Our target is a DUF1795 domain-containing protein from Deinococcus. The site combines a helical face with the exposed edge of a neighbouring strand, and we approach it with a 90-residue minibinder. All the structures and binding effects here are computed predictions rather than measurements.

Target sequence: MKAIPTLLTAAALAASGMTLAQAQTQPAQSTPSAQSNVGAGLPISIQKDDRFLLLSGAGLARAFPNAATRPDVVFVTQDRKVTISLEYRTTSLRAGEITTLLTQYPTVLRRQLPTISTLNTDIVRAGGNQWAQFVMTLPTQNGERRLEQLITSVNNRPMVVTIAGMTDGYKANETAVRNLINSIQVIR

Starting binder: MEKIDTVKALLKLIKRDAPKFSLEAIQFFVDTFGKKNVTQEEADEIYKHLKKRFKKFTKEEKEKLIKFLEERKKKSKFTYELYKKLKKVA

Co-folded model of the target and the binder:
């Protein structure tokens, strides 16, 4: 059996509290409301609206100073409380491995984030693909943090979406975030 | 995103790979199915595959799984029934 959790360790680290705090404080740019899709070389399309800011250029580089772990695209909600990262990894993940990933990735997550208090797993469908969904909460001194990762296979490589923020911040933006995520279509 | 039936997807994996499951894999399935809506038909099929694998476990592995189930048996009907079925063949 393949060591799928090892191949996705970097995704768990990118969800760390330090990376989230950096992304939420960096300069972000509004894109025109007429732009409904962002295709930064990714195998998905996503319909961004005015409720999201694009973290780009110097802001993106400062939030994620290690280029090897930098997400391909990062959005922040207008109130800066929720960060949404898109990352198309170069490691191997076949479409038939999504259910197996559901069984193995929680061990990796708990090792990298030992303070996880809840961890819920599901398989969801979007854009014609099955995605493994991992929803976590973690206590911090400033309140409860919520972390969600959605992982699918496109061309035998993992497409990873990470949604991160304090639980209250997520709830304040839940409709906008769910609309963004529900707009995902996989491009084959 | 549309939620699909995670129980049916996991059952497909169980049917394919149950002879190779580790103790930790079965513990994952116990925790997961204990939190989800599992029909009686699905549960009976899951019990069949896990019971078959359990019978091949070492005495130590069997004891660990029974203890794991005993600690969780009040959390769901699924977990309680699995506990009873495995204890009968332990």
């Amino acid at each position: 059996m393949k060591a799928i959790p090892t191949l996705l360790t970097a995704a768990a680290l990118a969800a760390s509290g330090m990376t989230l705090a950096q992304a939420q404080t960096q300069p972000a740019q509004s894109t025109p409301s007429a732009q409904s899709n962002v295709g930064a070389g990714l195998p998905i399309s996503i319909q961004k609206d005015d409720r999201f800011l694009l973290l780009s250029g110097a802001g993106l580089a400062r939030a994620f100073p290690n280029a090897a772990t930098r997400p391909d695209v990062v959005f922040v909600t207008q109130d800066r409380k929720v960060t949404i990262s898109l990352e198309y990894r170069t490691t191997s993940l076949r479409a038939g491995e999504i259910t197996t990933l559901l069984t193995q990735y929680p061990t990796v997550l708990r090792r990298q984030l030992p303070t996880i208090s809840t961890l819920n797993t599901d398989i969801v469908r979007a854009g014609g693909n099955q995605w493994a969904q991992f929803v976590m909460t973690l206590p911090t001194q400033n309140g409860e943090r919520r972390l969600e990762q959605l992982i699918t296979s496109v061309n035998n490589r993992p497409m990873v979406v990470t949604i991160a923020g304090m639980t209250d911040g997520y709830k304040a933006n839940e409709t906008a975030v769910r609309n963004l995520i529900n707009s995902i279509q996989v491009i084959r | 995103m549309e939620k699909i039936d995670t129980v049916k997807a996991l059952l497909k994996l169980i049917k394919r790979d149950a002879p190779k499951f580790s103790l930790e894999a079965i513990q994952f399935f116990v925790d997961t199915f204990g939190k989800k809506n599992v029909t009686q038909e699905e549960a009976d099929e899951i019990y069949k595959h896990l019971k078959k694998r359990f019978k091949k476990f070492t005495k130590e592995e069997k004891e660990k799984l029974i203890k794991f189930l005993e600690e969780r048996k009040k959390k769901s009907k699924f977990t309680y029934e699995l506990y009873k079925k495995l204890k009968k063949v332990a």

The binder's first two helices face the target helix around Thr103, while its N-terminal loop follows the target strand around Ile123. Each step mutates the baseline, our best binder so far.

## Step 1: K3I + K36N

With K3I + K36N, predicted binding is reduced. Both lysines start out in loops, forming salt bridges with target Asp122, and Lys36 also hydrogen-bonds to the target backbone at Thr121. The variant cannot be placed reliably. Losing positive charge beside Asp122 is a plausible cause, though we cannot separate the mutations.

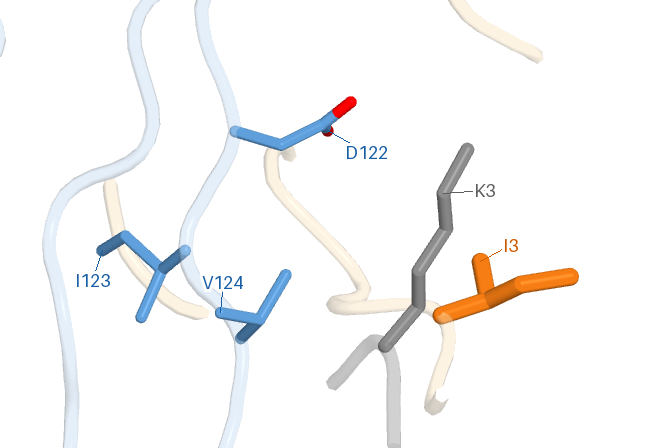
K3I overlaid on the earlier pose near target Asp122, with the old side chain gray, the new one orange and target residues blue. Here and below, any dashes link polar atoms that lie close in one sampled model; only those that persist from model to model count as bonds in the text.

## Step 2: L10D

L10D is expected to hurt. Leu10, in the binder's first helix, rests against target Leu102, and with aspartate no dependable binding pose emerges. Burying a charge against that hydrophobic neighbour probably costs too much.

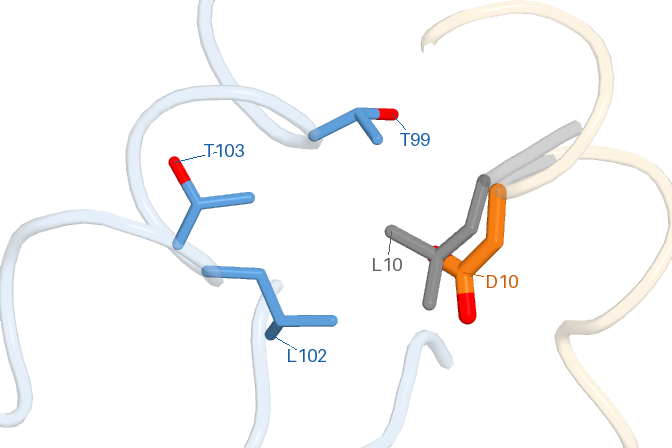
L10D overlaid on the earlier pose beside target Thr99, Leu102 and Thr103.

## Step 3: M1Y + K35F

M1Y + K35F reduces predicted binding. The binder's Met1 nestles among target Val124, Ala126, Leu150 and Ile181, while Lys35, in its second helix, grazes target Leu119 and Asn120. The variant's placement is uncertain. Tyrosine may be too bulky for that hydrophobic patch, but either mutation could be responsible.

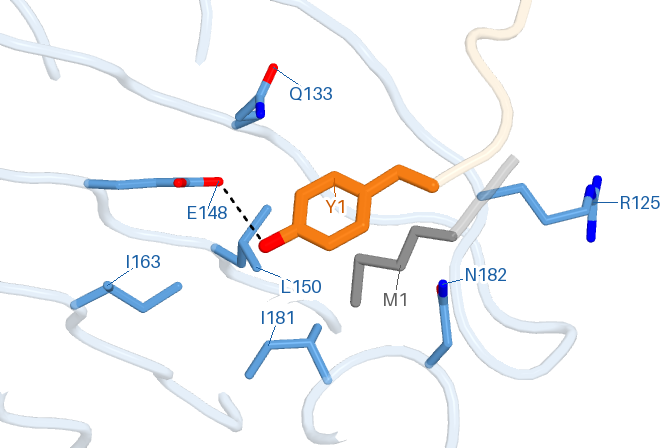
M1Y with target residues including Leu150, Ile181 and Asn182.

## Step 4: M1I

M1I is expected to help, and it becomes the baseline. Isoleucine retains the packing against target Val124, Ala126 and Ile181 and the backbone hydrogen bond to Asn182, but no longer reaches Leu150. A compact, branched side chain may suit this spot, although the contacts alone do not explain the gain.

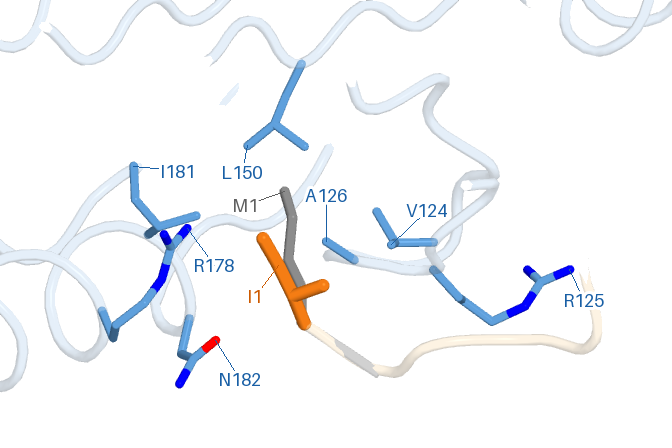
M1I among target Val124, Ala126, Leu150 and Ile181.

## Step 5: F21W

Predicted binding is sharply reduced by F21W. Phe21, in a binder loop, lies against the target's own Met1, and the tryptophan variant has no trustworthy docked position. Perhaps the larger ring disturbs the loop, but we cannot tell.

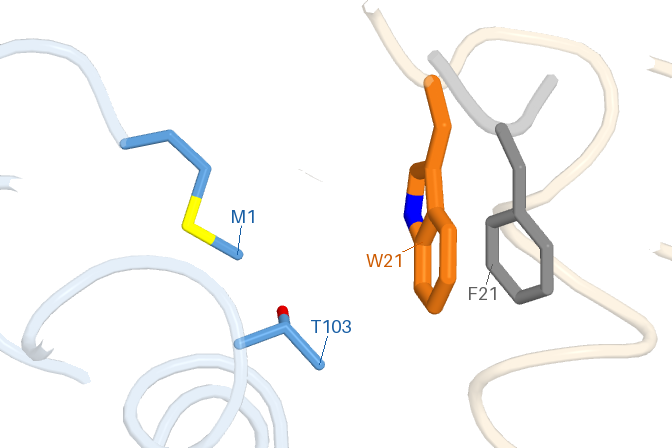
F21W with the target's Met1 and Thr103.

## Step 6: F28N

F28N greatly improves predicted binding, so we carry it forward. In the binder's second helix, Phe28 leans on target Leu102, Thr103 and Pro106. Asparagine still touches Thr103 and Pro106, and adds hydrogen bonds to Thr107 and the Thr103 backbone. This threonine-rich surface seems to reward an amide that can satisfy its polar groups.

The binder's first helix also gains contacts: Leu10 with target Leu102, Arg16 with the Gly96 backbone, and Asp17 with Thr100. Removing the ring may let both helices settle.

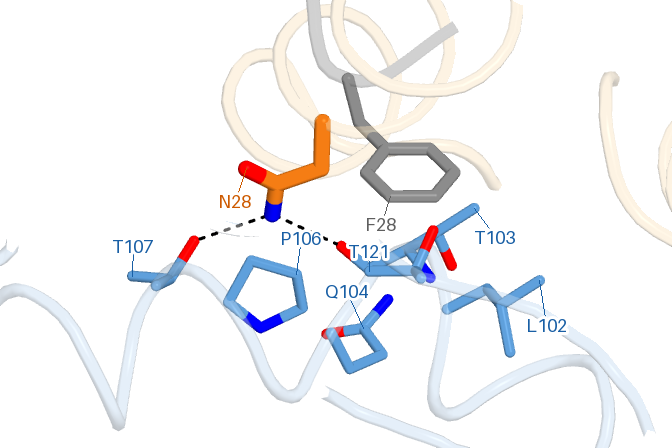
F28N beside target Thr103, Pro106 and Thr107.

## Step 7: I1M + I4V

Together, I1M + I4V are expected to help, and both enter the baseline. Restored methionine picks up target Ala126 and Leu150. Valine stays against target Ile123 and Arg125, but loses Gln130 and the backbone hydrogen bond with Ile123. The bond from binder Asp17 to target Thr100 also goes.

Methionine's reach might compensate, yet isoleucine did better in step 4, so neither mutation earns the credit alone.

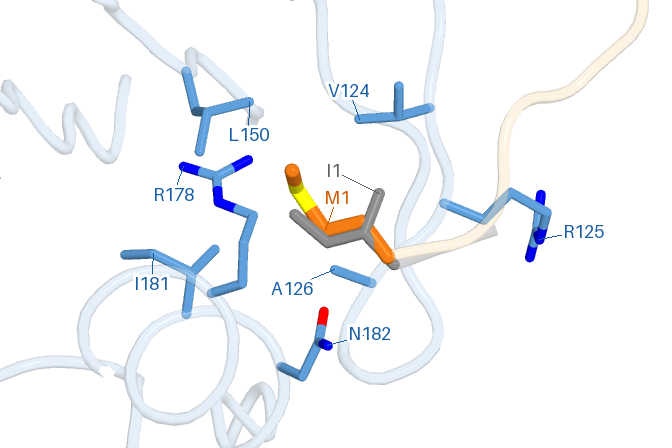
I1M among target Val124, Ala126, Leu150 and Ile181.

## Step 8: T32V

T32V leaves predicted binding essentially unchanged, and we keep threonine. In the binder's second helix, a hydrogen bond to target Thr121 gives way to packing against the same residue. For these similarly shaped side chains, the trade appears even.

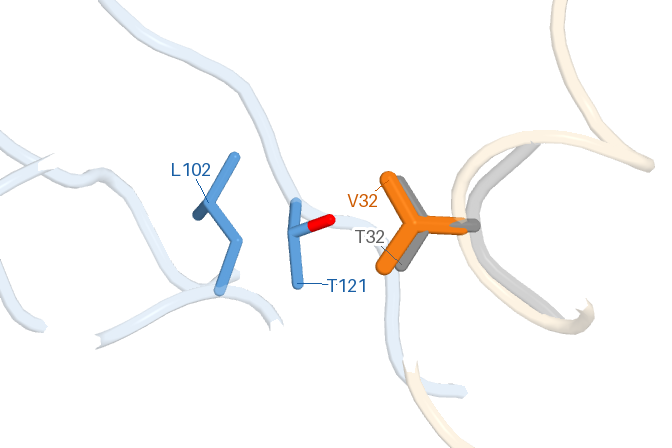
T32V near target Leu102 and Thr121.

## Step 9: M1I + K3R

The pair M1I + K3R is expected to hurt. Isoleucine gives up target Ala126 and Leu150, while arginine makes a salt bridge to target Asp122, which Lys3 does not hold steadily in this baseline. The lost packing may outweigh that bridge. Given step 4, however, either the preference at position 1 depends on its neighbours or arginine carries its own cost.

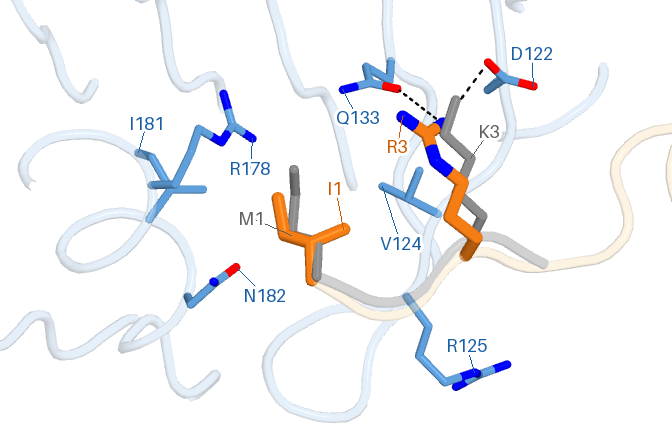
M1I + K3R with target Asp122, Val124 and Ile181.

## Step 10: A25Y + N28S

With A25Y + N28S, predicted binding is greatly reduced. In the second helix, Ala25 only skims target Thr103, whereas tyrosine hydrogen-bonds to it and packs against it and Gln104. Serine keeps the bond to target Thr107 but loses asparagine's hold on Thr103 and Pro106.

Binder Leu10, Arg16 and Phe29 lose contacts too. Tyrosine may wedge the surfaces apart, serine may be too short, or both.

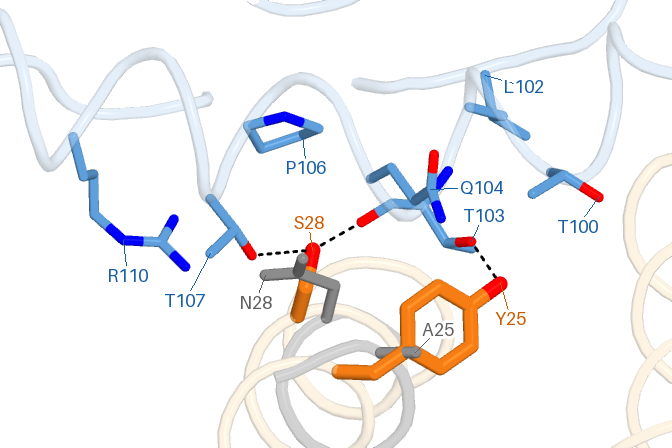
A25Y + N28S facing target Thr103, Gln104, Pro106 and Thr107.

## Step 11: V4L + F29A

Predicted binding is improved by V4L + F29A, our new baseline. Leucine restores backbone pairing with target Ile123 and extends the packing from Ile123 and Arg125 to Val124 and Gln130. In the second helix, alanine gives up most of Phe29's contact with target Thr103.

Binder Met1 also loses target Val124, and binder Arg16 its bond to Thr100. A better fit along the strand plausibly outweighs these losses, though neither mutation is tested alone.

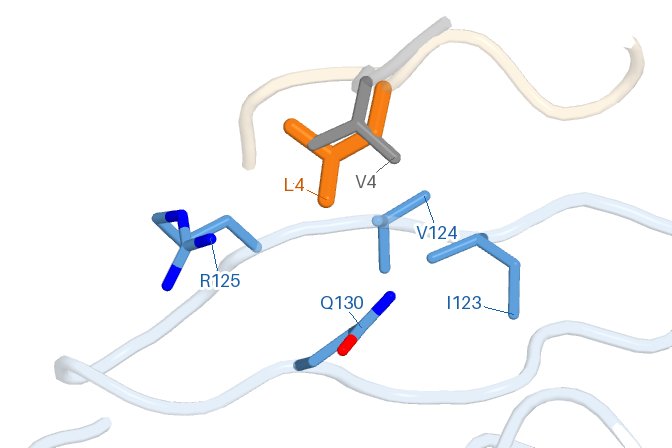
V4L against target Ile123, Val124, Arg125 and Gln130.

## Step 12: L4Y + N28M

L4Y + N28M is expected to hurt. Tyrosine gains a hydrogen bond to target Gln130, but loses Val124 and the backbone pairing with Ile123. Methionine touches target Thr103 and Pro106 without asparagine's hydrogen bonds, and binder Leu10 leaves target Leu102. Both mutations remove hydrogen bonds, so either could explain the result.

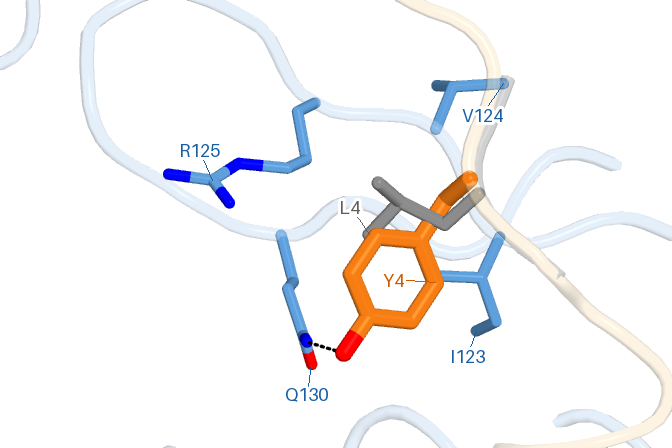
L4Y beside target Ile123, Val124, Arg125 and Gln130.

## Step 13: K3Y

With K3Y, predicted binding is about the same, so lysine stays. Its salt bridge to target Asp122 is replaced by ring packing against Asp122, Val124 and Gln133, plus a hydrogen bond to Gln133. These contacts apparently make up for the missing charge.

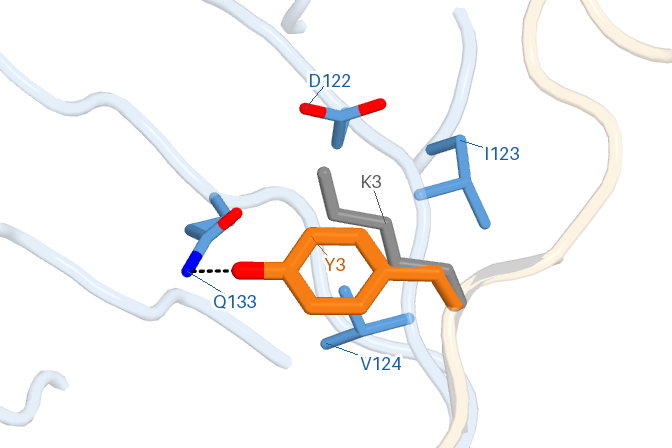
K3Y near target Asp122, Val124 and Gln133.

## Step 14: Y80R

Y80R is expected to make little difference, and the baseline stands. Neither side chain at this position in the binder's fifth helix makes lasting contact with the target, which fits the neutral result.

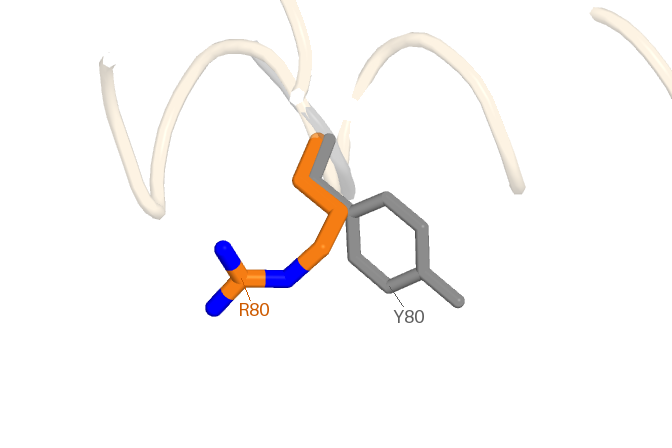
Y80R, with no target residue close enough to draw.

## Step 15: A9E

Predicted binding is practically unchanged by A9E, so we retain alanine. From the first helix, Ala9 brushes target Thr99 and Ile123, and glutamate adds only a glancing contact with Gln130. Binder Met1 gains target Val124 as binder Leu10 loses Leu102. Position 9 seems peripheral enough to tolerate a charge.

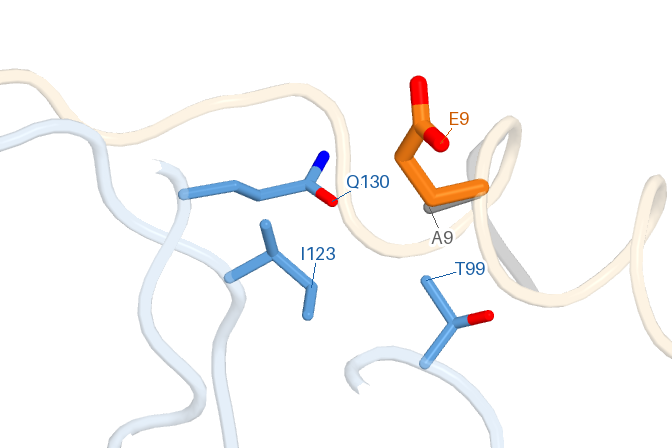
A9E near target Thr99, Ile123 and Gln130.

## What this target wants

The best design overall differs from the start by I4L + F28N + F29A, and its predicted binding is greatly improved, with a confidently modelled interface.

Final binder: MEKLDTVKALLKLIKRDAPKFSLEAIQNAVDTFGKKNVTQEEADEIYKHLKKRFKKFTKEEKEKLIKFLEERKKKSKFTYELYKKLKKVA

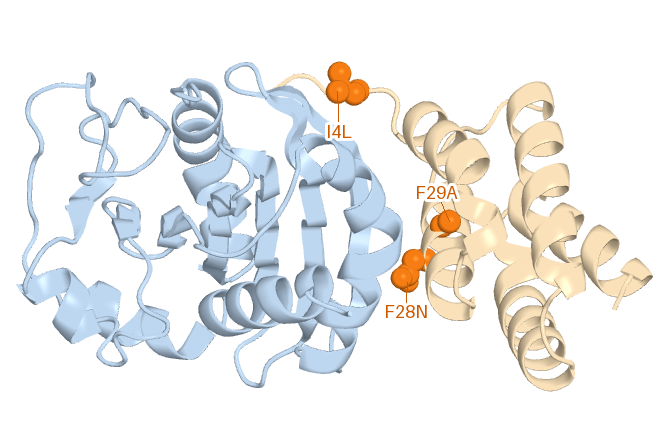
The final complex, with the target pale blue, the binder pale orange and side chains that differ from the start as orange spheres.

Along the target strand, the predictions favor backbone pairing from binder positions 2 and 4, with aliphatic side chains alongside: leucine at 4, and methionine or, depending on context, isoleucine at 1. Binder Lys3, Thr6 and Lys36 engage target Asp122, although tyrosine can stand in at 3.

On the target helix, they favor a hydrophobic residue such as leucine at binder position 10 and, most clearly, asparagine at 28, where it both packs and hydrogen-bonds. Alanine suffices at 29, at least alongside Leu4, while positions 9, 32 and 80 tolerate the substitutions tried.

They argue against aspartate at 10 and tryptophan at 21. Less certainly, because these mutations come in pairs, they also discourage removing Lys3 and Lys36 together, replacing Asn28, and putting aromatic rings at 1, 4, 25 or 35.